The target was a bacterial protein containing a polymerase nucleotidyl transferase domain. Its site combined a helical patch rich in hydrophobic side chains, strands bearing acidic residues, and loops with accessible backbone, with several arginines among them.

Target sequence: MRKKSRAEPVTLEKESVKNLLRTLMPELRRIYRVRSLALFGSVVRGEARARSDIDLLVEFEDADFPVSLLEFISLRNFLSDKLGRRVDLVEKQTLRPTLRERILREAESI

Starting design, a 91-residue minibinder: MEEKVKELLLEVARVLITALERVDEAVVESTASKVGQDVEFWKEQSPRLADFARELKAIVFFGDRTVGRDDRGYRDALEKAKSFLRRLERA

Predicted structure:
């Protein structure tokens, strides 16, 4: 699998990240079956450092066929390429309830 | 097909290693869920890599059971994942 060239790194500030992700949302919905996307972790908390990853919580549309591992990794790589930063992608529907609740307390919707 | 399977297994291993190093329970759990969903398909797509796929599944599931709960256990999972990555790179 050939890696795509990355864009220039987005500023690790939550509004900058959210703004860029908003421009991507139509493509994420159409191609990757994304229902919703939220930012969490150090960027949201204002604790990001130069090498921090961007933490994203994703929910996919309900469908007869779940999103495959290949599709999930492809989405993670697409987001990383567009943001120019490493992305940690977490699926809301598969999280244990207590972990999901902890993340949702700080998560900010795109 | 075999090249695609190898690259996917390598990428999962790298994601797992980073997540374990950071004690990132959520990433490990999402990874384990997707690996558990798909591993039989990968074994069928590449018989040569089937043992690697089976081993990766075992490592990621052990990591998921231990990360954030069992310091020695998740460190063992991390070492297994690193050894796995080195061996798969040579395969």
């Amino acid at each position: 699998m050939r890696k795509k060239s990355r864009a220039e790194p987005v500023t690790l500030e939550k509004e900058s990240v959210k703004n860029l992700l908003r421009t991507l949302m139509p493509e994420l919905r159409r191609i990757y079956r994304v229902r919703s996307l939220a930012l969490f972790g150090s960027v949201v908390r204002g604790e990001a450092r130069a090498r921090s990853d961007i933490d994203l919580l994703v929910e996919f549309e309900d469908a007869d066929f779940p999103v495959s591992l290949l599709e999930f990794i492809s989405l993670r790589n697409f987001l990383s390429d567009k943001l120019g930063r490493r992305v940690d992608l977490v699926e809301k529907q598969t999280l244990r309830p207590t972990l999901r609740e902890r993340i949702l307390r700080e998560a900010e919707s795109i | 097909m075999e090249e695609k399977v190898k690259e996917l297994l390598l990428e999962v291993a790298r994601v797992l290693i980073t997540a374990l190093e950071r004690v990132d329970e959520a990433v490990v759990e999402s990874t384990a869920s997707k690996v558990g969903q798909d591993v039989e398909f990968w074994k069928e797509q590449s018989p040569r890599l089937a043992d690697f796929a089976r081993e990766l599944k075992a490592i990621v599931f052990f990591g998921d059971r231990t990360v954030g709960r069992d310091d020695r256990g998740y460190r063992d999972a991390l070492e297994k994942a690193k050894s796995f990555l080195r061996r798969l790179e040579r395969a």

All structures and changes in binding described here were computed, and none was checked by experiment.

The binder's first helix laid Leu8, Glu11, Val12 and Val15 along target Leu69, Ile73, Arg76 and Asn77. Its second helix ran from Glu25, beside target Leu99, to Asp38, beside target Ser68. Each trial was built on and compared with the reference, meaning the best design so far.

Trial 1 put tryptophan in place of Leu8 and asparagine in place of Lys34, and came out far behind in the prediction. Leu8 had rested against target Leu69 and Ile73. Lys34 had lain along target Leu69 and Phe72, hydrogen bonding to the backbone of Val67 and forming a salt bridge with Glu91. Asparagine lacks the reach and charge for that role, but the variant could not be placed reliably on the target, and either substitution may have been responsible.

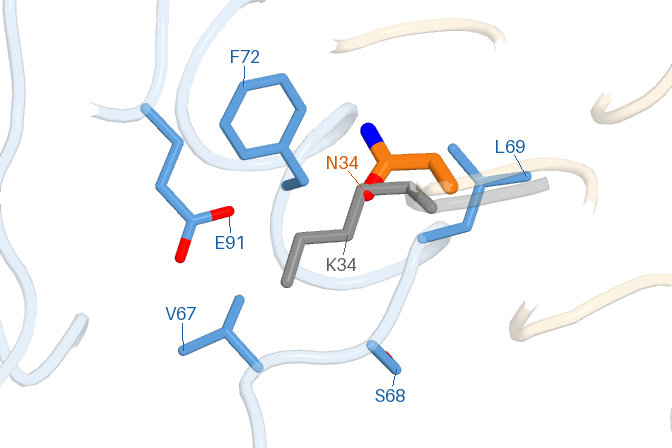
Asparagine in place of Lys34, overlaid on the earlier pose near target Val67, Phe72 and Glu91, with the old side chain gray, the new one orange and target residues blue. The close-ups each come from a single predicted structure, whose polar contacts are dashed; the description keeps to bonds found in a majority of the models.

With isoleucine in place of Val15 and glycine in place of Ala26, trial 2 came out ahead in the prediction. Valine had touched target Arg76, whereas isoleucine, one carbon larger, also reached Ile73. Glycine gave up alanine's packing against target Val90 and only grazed Val90, Leu95 and Leu99. Elsewhere, binder Ser30 met target Phe72, and binder Glu11 lost its salt bridge to Arg76. Fuller hydrophobic coverage or a closer seating of the second helix could explain the gain. Both substitutions were carried forward in the new reference.

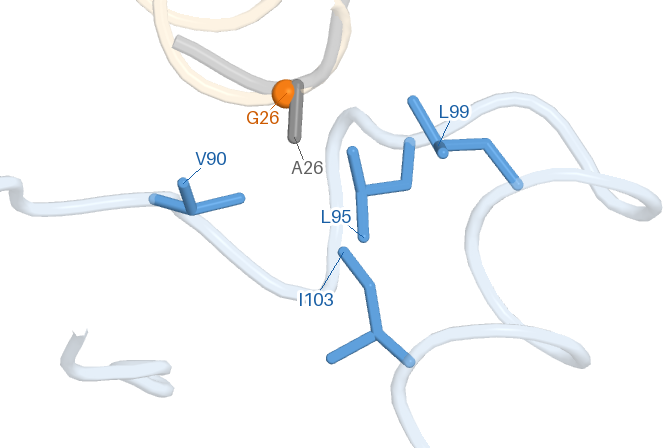
Glycine in place of Ala26, facing target Val90, Leu95 and Leu99.

In trial 3, lysine in place of Glu29 and leucine in place of Lys34 had a strongly negative predicted effect. Glu29 had touched target Leu95 and engaged both the backbone and the charged side chain of Arg96. No dependable binding mode emerged. Plausibly, lysine at 29 was repelled by that arginine, while leucine at 34 could not pair with target Glu91.

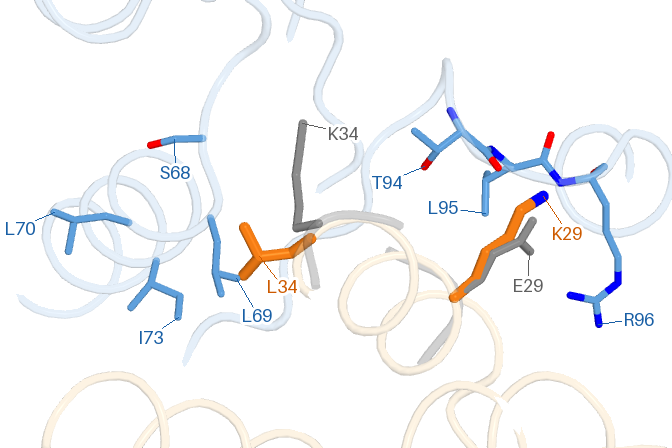
Lysine in place of Glu29 and leucine in place of Lys34, overlaid on the earlier pose near target Leu69, Leu95 and Arg96.

Trial 4, with asparagine in place of Ser33 and isoleucine in place of Gln37, came out behind in the prediction. Asparagine kept serine's contact with target Thr94 and added hydrogen bonds to it, and binder Glu11 regained its salt bridge. Isoleucine still touched target Pro66 but lost glutamine's hydrogen bond to the backbone of target Val67. That loss may have outweighed the gains, since covering a backbone polar group without offering it a partner is costly.

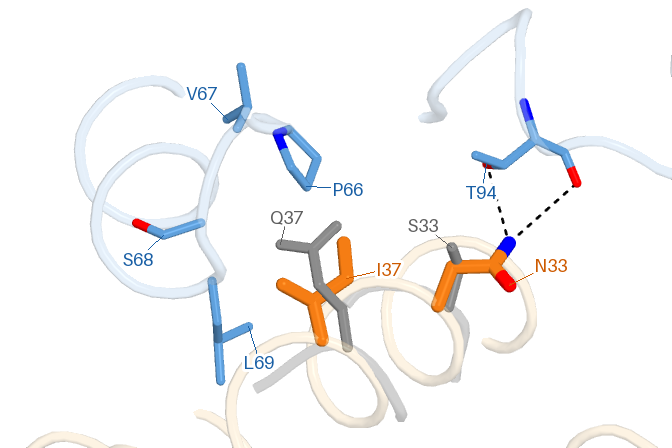
Asparagine in place of Ser33 and isoleucine in place of Gln37, with target Pro66, Val67 and Thr94.

Arginine in place of Glu25 and threonine in place of Ser30 left the prediction essentially level in trial 5, so the reference stood. Glu25 had touched target Leu99 and formed salt bridges with Arg96 and Arg102, whereas arginine brought a like charge near Arg102. Threonine retained serine's contacts with target Phe72 and the Glu91 backbone and added a hydrogen bond to Thr94. Binder Trp42 also met target Leu69. A helpful substitution and a harmful one may have cancelled.

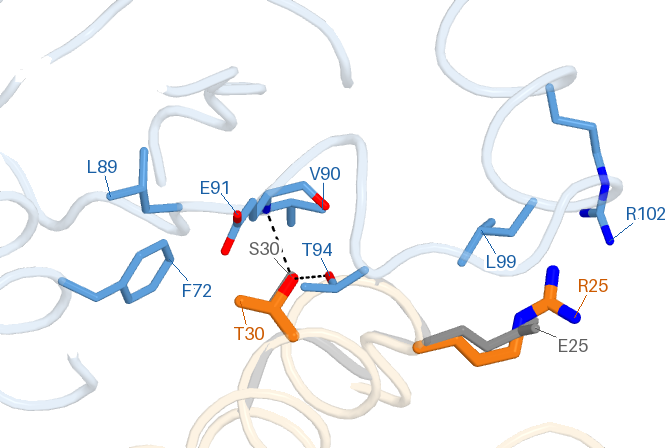
Arginine in place of Glu25 and threonine in place of Ser30, with target Phe72, Glu91, Thr94 and Arg102.

Trial 6 introduced valine in place of Ser33 and glutamate in place of Gln37, and the predicted effect was strongly negative. Packing against target Thr94 and Pro66 survived, but the hydrogen bond to the target's Val67 backbone disappeared again. Glutamate resembles glutamine in shape yet cannot ordinarily donate a hydrogen bond, which suggested that the amide mattered.

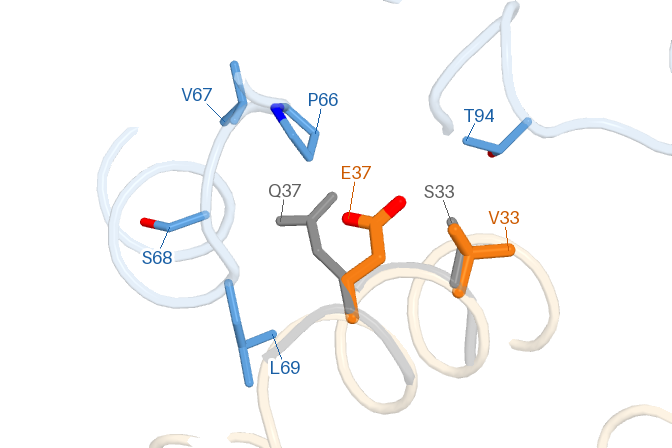
Valine in place of Ser33 and glutamate in place of Gln37, beside target Pro66, Val67 and Thr94.

Valine in place of Ile15, together with glutamine in place of Lys34, put trial 7 far behind in the prediction. The complex was too uncertain for its contacts to be read. Returning to valine presumably shortened the reach toward target Ile73, and glutamine, though polar and fairly long, offered no charge to target Glu91.

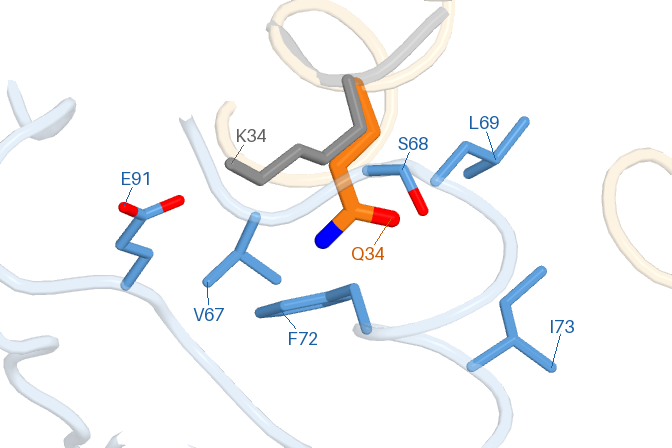
Glutamine in place of Lys34, overlaid on the earlier pose near target Val67, Leu69 and Glu91.

Trial 8 combined aspartate in place of Glu29 with threonine in place of Ser30, and the predicted effect was positive. The shorter aspartate no longer lay against target Arg96, but preserved the salt bridge and backbone hydrogen bond to it, along with the Leu95 contact. Threonine again added a hydrogen bond to target Thr94, this time with binder Glu25 intact. That bond may have helped, as may a less flexible acid at 29, though neither was tested alone. Both substitutions joined Ile15 and Gly26 in the reference.

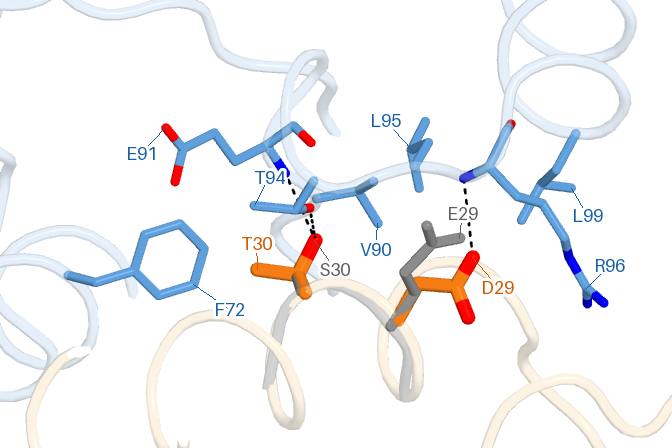
Aspartate in place of Glu29 and threonine in place of Ser30, with target Phe72, Glu91, Thr94 and Arg96.

In trial 9, aspartate in place of Thr18 and phenylalanine in place of Lys34 came out far behind in the prediction. Thr18 had only brushed target Arg86, while Lys34 had held target Val67, Leu69 and Glu91. The variant had no trustworthy placement, but losing the well-connected lysine seemed the likelier cause.

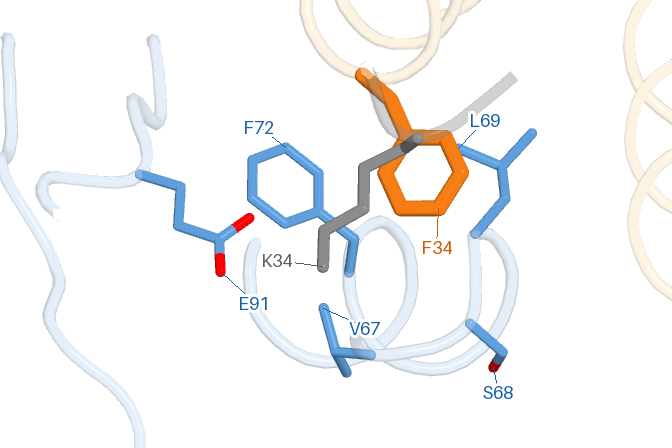
Phenylalanine in place of Lys34, among target Val67, Leu69, Phe72 and Glu91.

Trial 10 paired phenylalanine in place of Lys34 with leucine in place of Trp42, and its predicted effect was also strongly negative. Trp42 had made only glancing contact with target Leu69, although shrinking so large a residue could disturb the binder itself. The new contacts could not be established.

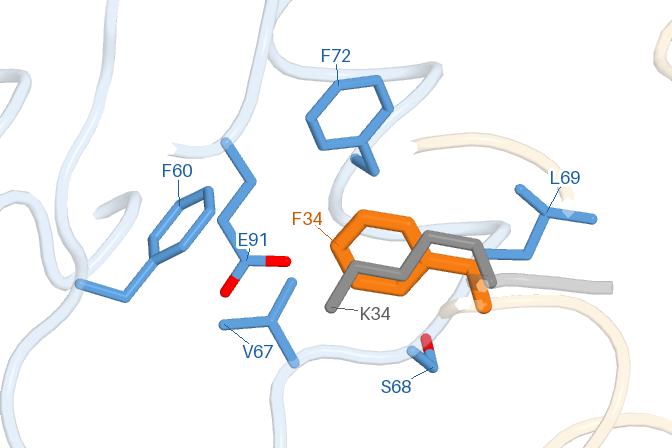
Phenylalanine in place of Lys34, with target Phe60, Val67, Phe72 and Glu91.

Phenylalanine in place of both Lys34 and Leu56 left trial 11 far behind in the prediction. Leu56, in the binder's third helix, had no lasting contact with the target, so any effect there was probably indirect. Once more no convincing complex formed, consistent with an aromatic ring being unable to satisfy lysine's polar partners.

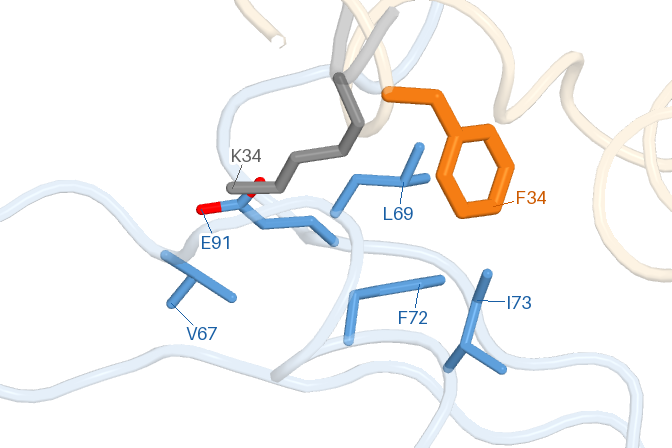
Phenylalanine in place of Lys34, near target Leu69, Phe72, Ile73 and Glu91.

For trial 12, glycine in place of Asp24 accompanied phenylalanine in place of Lys34, with a large negative predicted effect. Asp24, in a binder loop, had sat near the like charges of target Asp55 and Asp88. Removing it might have eased repulsion, yet the binding mode remained unresolved. Similar losses with different companion substitutions pointed to the shared change at 34.

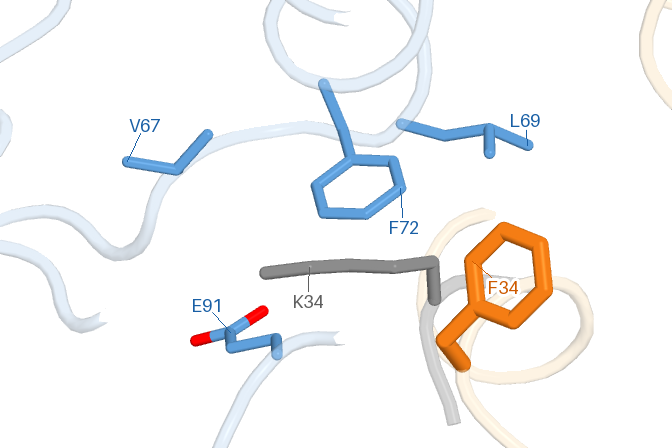
Phenylalanine in place of Lys34, overlaid on the earlier pose beside target Val67, Leu69, Phe72 and Glu91.

Trial 13 placed glutamine in place of Glu25 and phenylalanine in place of Asp38, and fell far behind in the prediction. Glu25 had paired with target Arg96 and Arg102, while Asp38 had nestled against target Ser68 and hydrogen bonded to the Leu69 backbone. The variant's position was uncertain, but neutralizing one acid and exchanging the other for a bulky ring may have loosened both ends of the helix's contact.

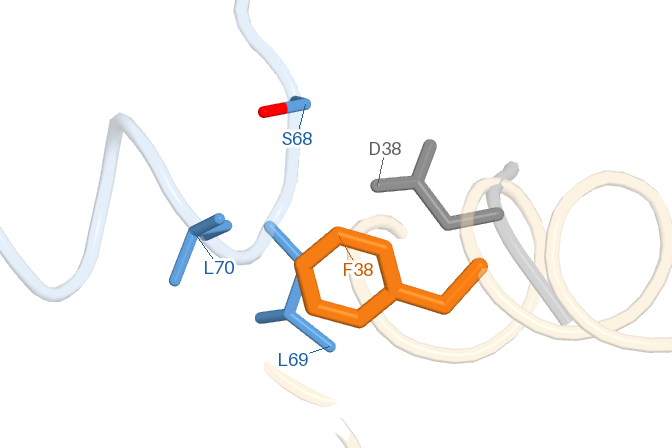
Phenylalanine in place of Asp38, overlaid on the earlier pose near target Ser68, Leu69 and Leu70.

With phenylalanine in place of Asp29 and methionine in place of Lys34, the predicted effect in trial 14 was strongly negative. Phenylalanine leaned on target Arg96 and methionine on target Phe72 and Glu91, but both positions lost their salt bridges and backbone hydrogen bonds. Binder Gln37 also lost its hydrogen bond, and Ile15 its contact with target Ile73. New packing by binder Leu8, Val12 and Thr30 apparently could not make up for the missing polar links.

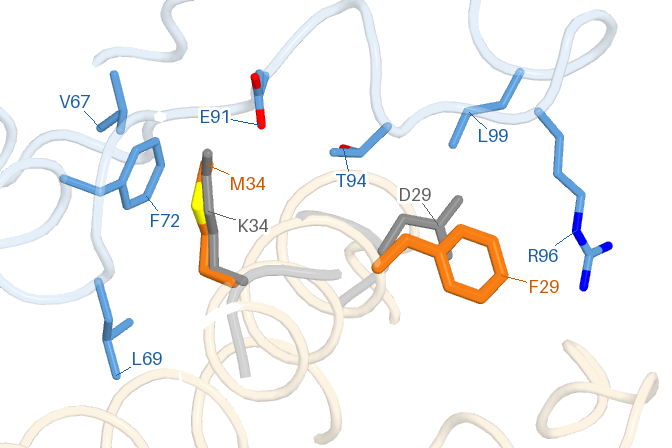
Phenylalanine in place of Asp29 and methionine in place of Lys34, with target Phe72, Glu91 and Arg96.

Trial 15, carrying glutamine in place of Glu11 and valine in place of Ile15, came out far behind in the prediction. Glu11 had touched target Ile73, paired with Arg76 and hydrogen bonded to Asn77, while Ile15 had covered Ile73 and Arg76. No reliable arrangement was found. Removing charge and bulk together probably weakened the first helix's hold on this patch.

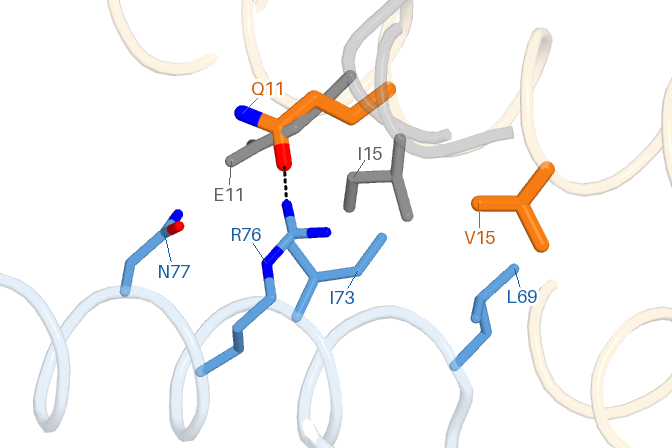
Glutamine in place of Glu11 and valine in place of Ile15, facing target Ile73, Arg76 and Asn77.

Tryptophan in place of Gln37 and aspartate in place of the binder's own Val67 gave trial 16 a strongly negative predicted effect. Tryptophan kept the contact with target Pro66 but, like isoleucine and glutamate before it, lost the backbone hydrogen bond. The new loop aspartate only skimmed target Arg96, as valine had. Binder Asp29 meanwhile lost its hold on target Leu95 and the Arg96 backbone, suggesting a disturbance farther along the helix.

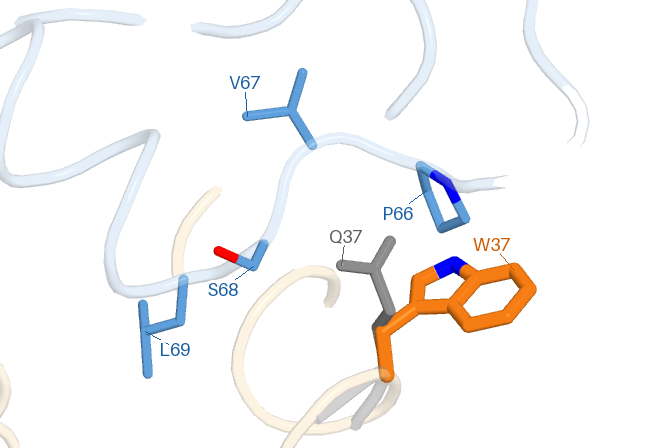
Tryptophan in place of Gln37, beside target Pro66, Val67 and Ser68.

In trial 17, aspartate in place of Gly26 and glutamine in place of Thr30 came out behind in the prediction. The binder sat differently, with aspartate forming a salt bridge to target Arg76 and glutamine touching Ile73 and Arg76 while hydrogen bonding to Asn77. Threonine's links to target Phe72, Glu91 and Thr94 were gone. The larger side chains may not have fitted the original seating.

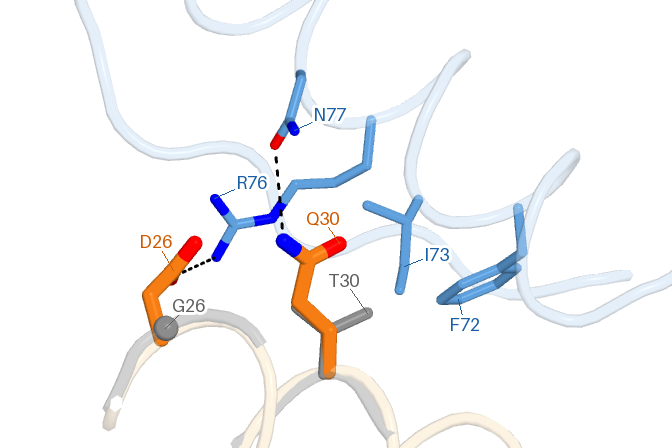
Aspartate in place of Gly26 and glutamine in place of Thr30, with the old binder overlaid on the new pose near target Ile73, Arg76 and Asn77.

The best design overall was that of trial 8, with isoleucine in place of Val15, glycine in place of Ala26, aspartate in place of Glu29 and threonine in place of Ser30. It came out far ahead of the starting design in the prediction, with a confidently modelled interface.

Final sequence: MEEKVKELLLEVARILITALERVDEGVVDTTASKVGQDVEFWKEQSPRLADFARELKAIVFFGDRTVGRDDRGYRDALEKAKSFLRRLERA

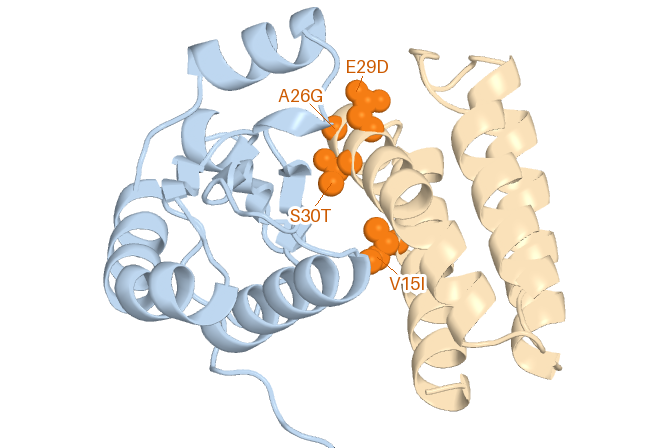
The whole final complex, with the target pale blue, the binder pale orange and the side chains that differ from the start as orange spheres.

Against this target, the predictions favored a second helix held by well-matched polar side chains. The best supported was lysine at binder position 34, reaching target Glu91 and the Val67 backbone. Acids at 25 and 29 suited the patch formed by target Arg96 and Arg102, while glutamine at 37 and aspartate at 38 satisfied the target backbone at Val67 and Leu69. Compact residues were favored in between, with glycine at 26 and threonine at 30. On the first helix, the favored design covered target Leu69 and Ile73 with Leu8, Val12 and Ile15, and offered Glu11 to target Arg76 and Asn77.

Because substitutions came in pairs, these individual preferences remain inferences. The predictions argued against uncharged replacements for Lys34, removing the acids at 11, 25, 29 or 38, giving up the amide at 37, and enlarging 26 and 30 together. Above all, they disfavored trading a salt bridge or a hydrogen bond to the target's backbone for hydrophobic bulk.